The target is demethylmenaquinone methyltransferase/2-methoxy-6-polyprenyl-1,4-benzoquinol methylase from Halobacteria.

Target sequence: MRAESSTPATNETVVAAYDRLAAPYDLLIAPLEAKTRRRAIEGLQLEPGETVLEIGCGPGHALRVLSRHTSPDGHVIGLDASPNMLARARSRVERSMATDRIDPLNRIDLLLGDARSLPLPDGSVDVVFIEDTLELFSSDGISTVVAECARVLGREGKLGVVTMERSGMEGDPFVRLYEWLFDRVPGYERVGCRPIYARRAIEDGGFTIERQERHRRGYVWPVEILIARHD

Starting minibinder: MEQYAKEIKEFKDFLREVAREMKAKGVSEAFIIERVKFAKDMFIQYLVLSSQYAPGYKPVTMEDVDELVEIFKEVIKEIEAMLKQ

In silico complex, binder last:
């Protein structure tokens, strides 16, 4: 006989609520995330042999795409602060190699680290790619991450960012929804994100924006692709 | 859902305010309603998630989710009526 359970059901409740409420968004959002990612990576105009750092690689969805665009002889470095995410990323990379989706002459390395202090030398990478990660930092943290990007890129290095950009969107109902949630829902800061002034932070960090492109993930998520070059 | 009574009340007011603003800007009634429904779902989802990390709050249950859905049905009907005027 099963008894009522409040504690173990918390995670089950999260999953069940998502299934009940978010099913259309899951179906719509996942394909559009891949499309936005691909457009951003294409905008970086990666070349064979380049070294690319992905900050906040998570479970590694972008790593194969970055590897393909730098093939042959490319080097992709995925960095994340979560050991669990890197374990998932490693599994994805291994699966891709087993199915010949990654050129065996390309390198993919995974690093545990904090983007505010990148474990990489000055001028050691050609390109930095950041997707859906800057929103997790404070404003000072964002500035610090961008400064680290500038450091590891060196002059003329390229930065690609996919993020919720707040500039020009302050009146957008979707942006207002996220800001309301951030301001009012207790504990939101642990599980959610909010729009940020990414373009401004990138420019202040010594980059020139060469391409800015607005997308919506599904019909409601305002996302920007920002392609910049270190001055 | 007594623990979130303030947030629920404030979110109802937020939905009314945003719907009025979109109508004033000429956004179609159907589009406004779909955005209101989306916003309500996001609010409920984030309450469920956030309750795990909010000190002094009990985790939100599926009974709570069902209650919230019923509460927001009334606000959505109200907004629908407002948009037709």
């Amino acid at each position: 006989m099963r008894a009522e359970s409040s504690t173990p059901a918390t995670n089950e409740t999260v999953v069940a609520a998502y299934d009940r409420l978010a099913a259309p968004y899951d179906l719509l959002i996942a394909p559009l995330e891949a499309k936005t990612r691909r457009r951003a990576i294409e905008g970086l105009q990666l070349e064979p042999g380049e070294t690319v750092l992905e900050i906040g690689c998570g479970p590694g969805h972008a790593l194969r795409v970055l590897s393909r665009h730098t093939s042959p002889d490319g080097h992709v470095i995925g960095l994340d602060a979560s050991p669990n995410m890197l374990a998932r990323a490693r599994s994805r990379v291994e699966r891709s190699m087993a199915t010949d989706r990654i050129d065996p002459l390309n390198r993919i390395d995974l690093l545990l680290g904090d983007a505010r202090s990148l474990p990489l030398p000055d001028g050691s990478v050609d390109v930095v790619f950041i997707e859906d990660t800057l929103e997790l930092f404070s404003s000072d943290g964002i500035s610090t991450v961008v400064a680290e990007c500038a450091r590891v890129l060196g002059r003329e290095g390229k930065l690609g960012v996919v993020t919720m950009e707040r500039s020009g969107m302050e009146g957008d109902p979707f942006v207002r929804l996220y800001e309301w949630l951030f301001d009012r829902v207790p504990g939101y800061e642990r599980v959610g994100c909010r729009p940020i002034y990414a373009r401004r932070a990138i420019e202040d960090g010594g980059f020139t924006i060469e391409r800015q492109e607005r997308h919506r993930r599904g019909y409601v998520w305002p996302v920007e692709i920002l392609i910049a070059r270190h001055d | 859902m007594e623990q979130y009574a303030k947030e629920i009340k404030e979110f109802k007011d937020f939905l009314r305010e945003v719907a009025r603003e979109m109508k004033a800007k000429g956004v179609s009634e159907a589009f406004i309603i779909e955005r209101v429904k989306f916003a309500k779902d996001m609010f409920i989802q984030y309450l469920v998630l956030s309750s795990q990390y909010a000190p002094g709050y009990k985790p939100v249950t599926m009974e709570d989710v069902d209650e919230l859905v019923e509460i927001f049905k009334e606000v959505i009907k109200e907004i629908e009526a407002m948009l037709k005027q």

All structures and binding effects described here are predictions, and none has been measured.

## Positions 11 and 65

What happens when the binder takes F to I at position 11 and V to Y at position 65? F11 rests against target L177 and W180, while V65 grazes target L21.

The variant ranks worse, so the starting design remains the baseline. The model cannot place it reliably, leaving no contacts to explain the drop.

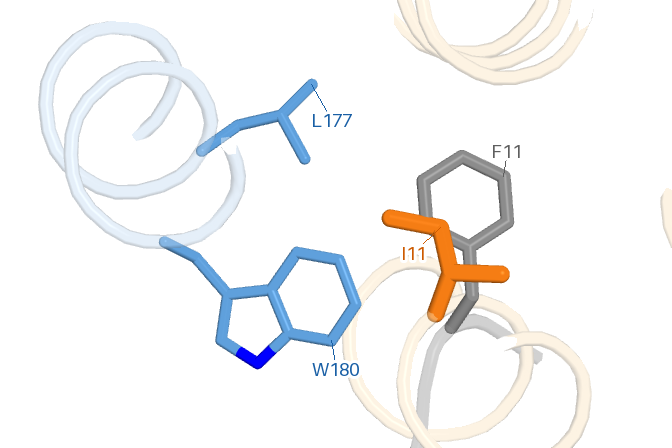
F to I at binder position 11, with the old side chain gray, the new one orange, and target L177 and W180 blue. Throughout, dashed lines are the polar contacts of just the one model drawn; the text follows the consensus of the predictions, so the two can differ.

## Positions 35 and 49

What about R to W at position 35 with L to E at position 49? R35 has no consistent partner, and L49 touches target V14 and V191.

Predicted binding is improved, making this the baseline. W35 lies against target P173 and F174 and hydrogen-bonds to the P173 backbone. E49 keeps both valine contacts and hydrogen-bonds to target Y18. Tryptophan's broad ring may supply a new anchor, though neither substitution is tested alone.

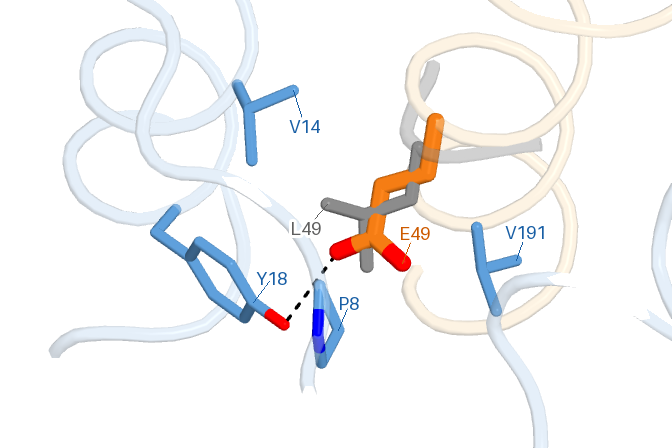
L to E at position 49, with target P8, V14, Y18 and V191.

## Positions 10 and 53

How do E to F at position 10 and Y to K at position 53 fare? E10 forms a salt bridge with target R184, and Y53 meets target R190 and V191.

The variant is far inferior by the score. Its placement is uncertain, but losing a salt bridge and putting lysine near an arginine could both hurt.

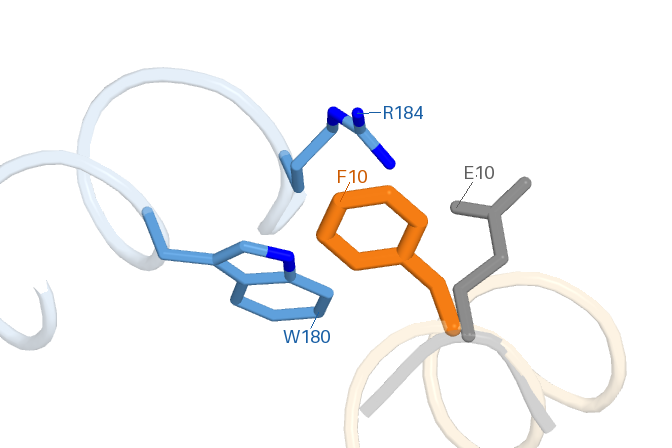
E to F at position 10, overlaid on the baseline's pose beside target W180 and R184.

## Positions 31 and 46

What follows from F to Q at position 31 and Y to G at position 46, both in helix 2? F31 contacts target F174, and Y46 contacts target L181, Y188 and V191.

This variant ranks better and becomes the baseline. G46 only skims target V185 and Y188, but binder M22, V27, Q31 and W35 all gain contact with target Y219. Removing bulky rings may let the binder settle differently.

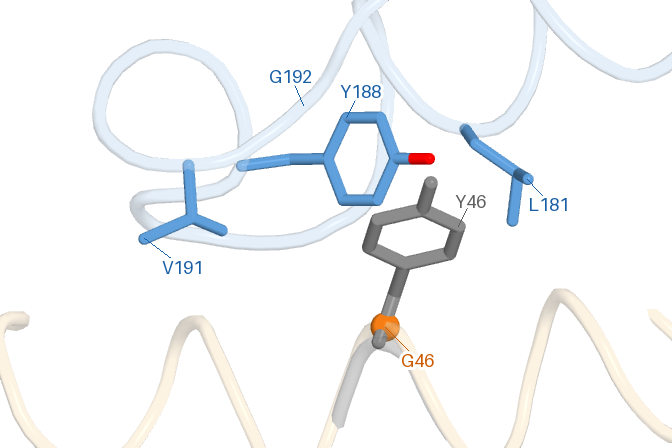
Y to G at position 46, with target L181, Y188, V191 and G192.

## Positions 43 and 66

Does anything change with F to H at position 43 and D to L at position 66? F43 sits against target W180, L181 and V185, while D66 pairs with target R20.

Predicted binding is essentially unchanged, and the baseline stays. H43 retains only target L181, and L66 brushes target L21. New contacts from binder D41 and I44 to target Y18 may offset the losses.

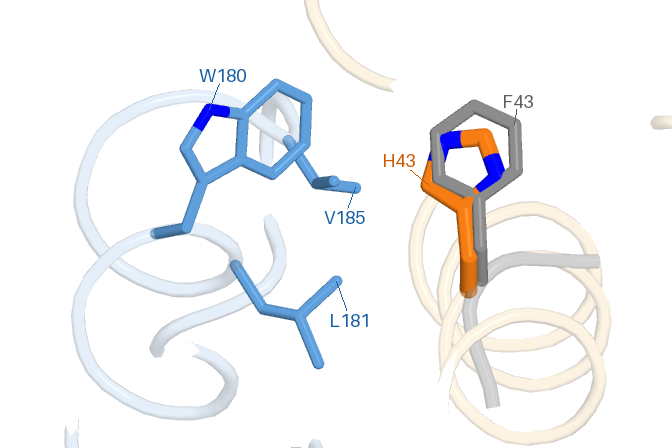
F to H at position 43, with target W180, L181 and V185.

## Positions 21 and 49

Where do E to F at position 21 and E to D at position 49 lead? E21 makes a salt bridge with target R176, and E49 touches target V14 and V191.

The variant ranks about the same and is not kept. F21 grazes target G171 and R176, and the shorter D49 reaches only V191. Neither lost interaction seems essential in this baseline.

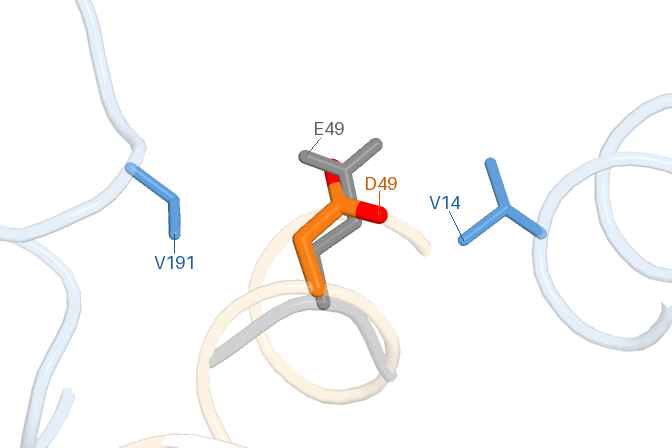
E to D at position 49, with target V14 and V191.

## Positions 42 and 53

What do M to P at position 42 and Y to E at position 53 do? M42 contacts target L177 and Y178, while Y53 contacts target P8, R190 and V191.

By the model, binding is about as likely as before, so the baseline holds. P42 meets target Y178 and L181, and E53 forms a salt bridge with R190. That pairing might balance proline's usual cost in a helix.

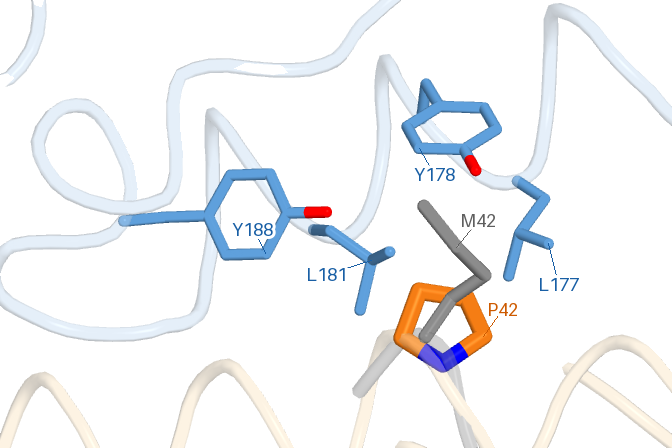
M to P at position 42, with target L177, Y178, L181 and Y188.

## Positions 22 and 47

How about M to G at position 22 with L to K at position 47? M22 lies against target P173 and Y219, and L47 against target V185.

Predicted binding is greatly reduced. G22 holds no lasting contact, and K47 only skims target R184, V185 and P186. Giving up hydrophobic packing at both sites is a likely cause.

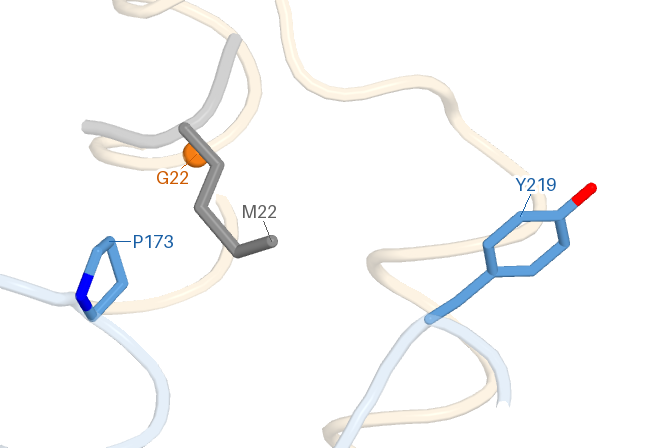
M to G at position 22, with target P173 and Y219.

## Positions 49 and 69

What comes of E to L at position 49 and V to E at position 69? E49 touches target V14 and V191, while V69, in helix 3, touches target R20.

The variant is far superior by the score and becomes the baseline. The restored L49 meets the same valines, E69 forms a salt bridge with R20, and binder D41 and the F38 backbone gain hydrogen bonds to target Y25. Both substitutions plausibly help, as leucine suits nonpolar neighbours and glutamate complements arginine.

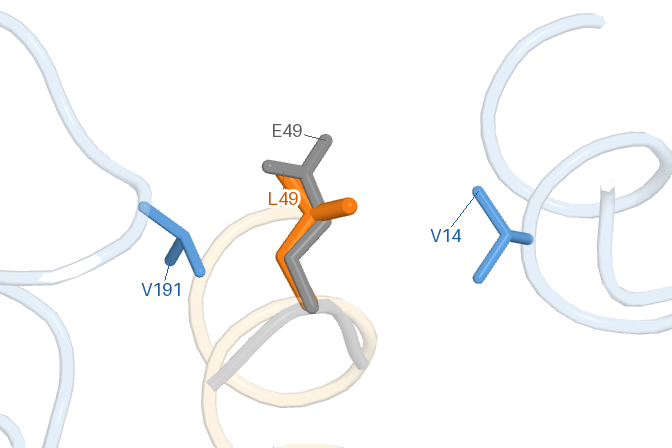
E to L at position 49, with target V14 and V191.

## Positions 34 and 62

How does the binder respond to E to D at position 34 and M to E at position 62? E34 pairs with target R217 and touches V220, while M62 covers target T13, A16 and A17.

It ranks far worse. D34 just grazes V220, E62 keeps only A16, and the hydrogen bonds to target Y25 disappear. Aspartate may be too short for the salt bridge, and glutamate probably suits the alanine patch poorly.

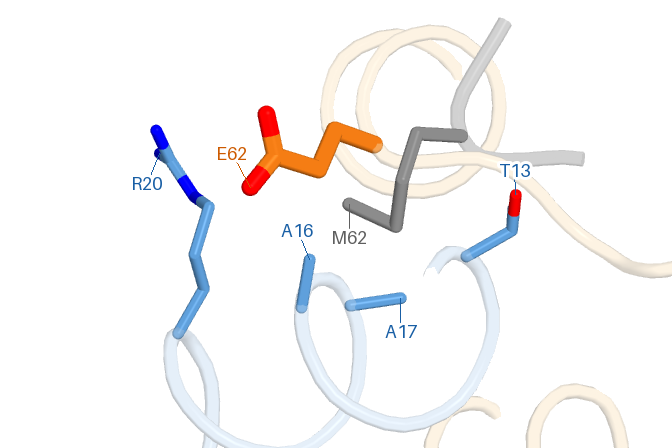
M to E at position 62, with target T13, A16, A17 and R20.

## Positions 10 and 22

What is the effect of E to D at position 10 with M to R at position 22? E10 pairs with target R184, and M22 contacts target P173 and Y219.

The model finds this variant less likely to bind. D10 preserves the salt bridge and adds target W180. R22 keeps P173, but it and binder V27 and Q31 lose Y219, suggesting that the charge disrupts this cluster.

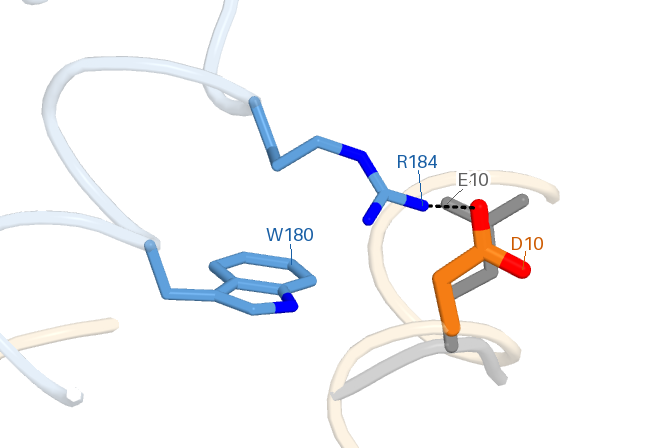
E to D at position 10, with target W180 and R184.

## Positions 45 and 53

Where do Q to R at position 45 and Y to N at position 53 rank? Q45 touches target L21. Y53 rests on target V191 and makes a backbone hydrogen bond to target R190.

They rank far worse than the baseline. R45 keeps L21, and N53 keeps the hydrogen bond but loses V191. Binder D41 also loses its hydrogen bond to target Y25. Crowding by arginine or thinner packing by asparagine could be responsible.

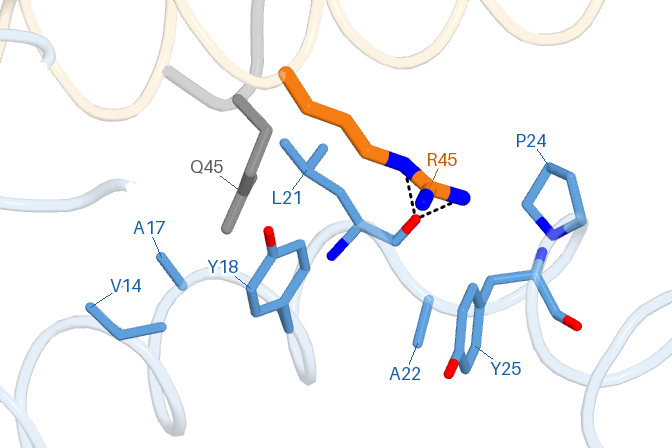
Q to R at position 45, with nearby target residues including Y18, L21 and Y25.

## Positions 11 and 27

What if F to I at position 11 comes with V to M at position 27? F11 contacts target L177 and W180, and V27, in a loop, contacts target Y219.

Predicted binding is sharply reduced. I11 retains only W180, M27 has no stable partner, and binder M22 and Q31 lose Y219. Both variants carrying I11 fall behind, hinting that the aromatic ring matters, although each has a second substitution.

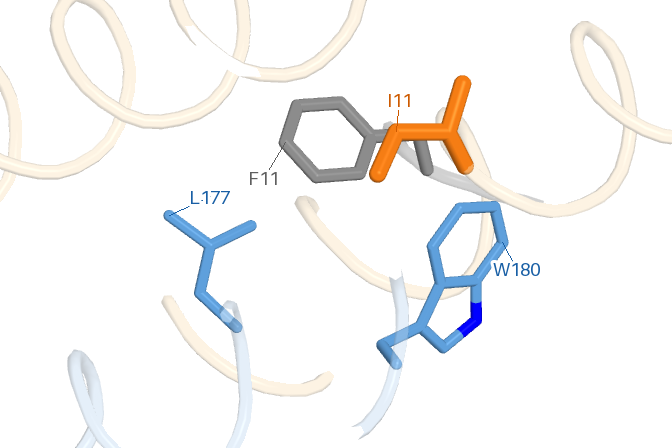
F to I at position 11, with target L177 and W180.

## Positions 27 and 49

And V to T at position 27 with L to E at position 49? V27 sits against target Y219, and L49 against target V14 and V191.

By the score, this variant is far inferior. T27 loses Y219, E49 keeps only V191, and binder E34 loses its salt bridge to target R217. Added polarity probably weakens the packing, and the earlier gain with E49 may have owed more to W35.

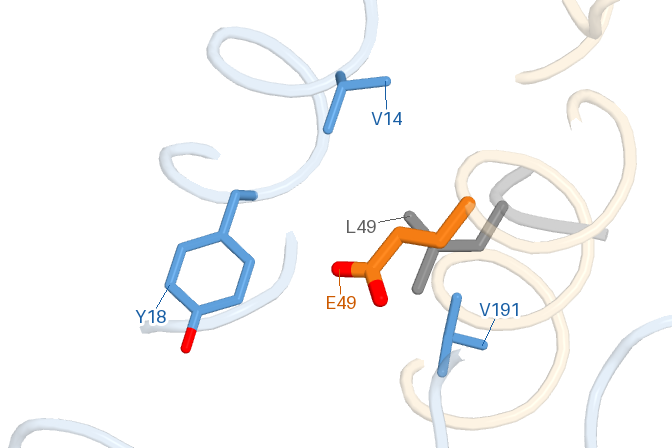
L to E at position 49, with target V14, Y18 and V191.

## Positions 41 and 52

How do D to V at position 41 and Q to H at position 52 compare with the baseline? D41 touches target L21 and hydrogen-bonds to Y25, while Q52 touches target V14 and hydrogen-bonds to N11.

Predicted binding is about unchanged, and the baseline stands. Both hydrogen bonds go, but V41 contacts target L21, A22 and Y25, and H52 keeps V14. Nonpolar packing may make up the difference.

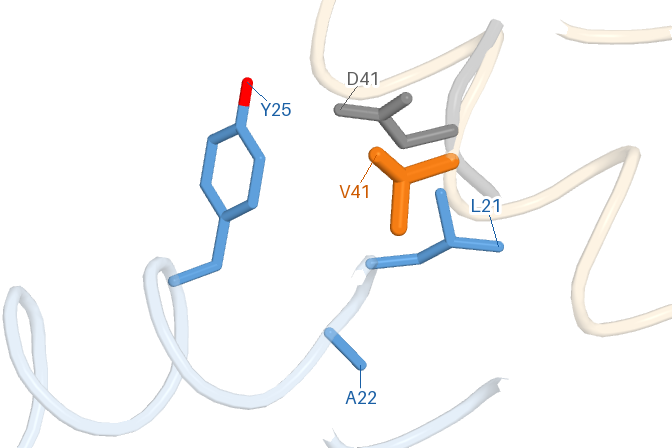
D to V at position 41, with target L21, A22 and Y25.

## What the predictions favor

The best design is the variant made at positions 49 and 69, which ranks far better than the start. Overall it carries F to Q at position 31, R to W at position 35, Y to G at position 46 and V to E at position 69.

Final sequence: MEQYAKEIKEFKDFLREVAREMKAKGVSEAQIIEWVKFAKDMFIQGLVLSSQYAPGYKPVTMEDVDELEEIFKEVIKEIEAMLKQ

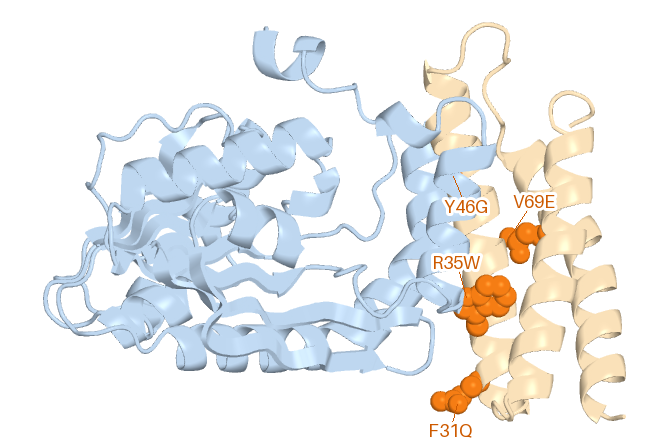
The final complex, with the target pale blue, the binder pale orange, and side chains that differ from the start as orange spheres.

Because substitutions come in pairs, individual preferences are inferences. The predictions favor a broad hydrophobic face: binder F11, F14 and F38 around target L177, leucine at 49 against target V14 and V191, and methionine at 62 over target A16 and A17. They also favor binder M22, V27, Q31 and W35 gathered around target Y219, along with glycine at 46 and leucine at 47.

Acidic residues complement the target's arginines, with binder E10 facing R184, E34 facing R217 and E69 facing R20. Binder positions 21, 41, 42, 43, 52 and 66 appear more forgiving, and position 53 seems to accept tyrosine or glutamate. The predictions argue against shortening binder F11 or E34, placing lysine or asparagine at 53, or putting charged or polar side chains at 22, 27, 47, 49 and 62.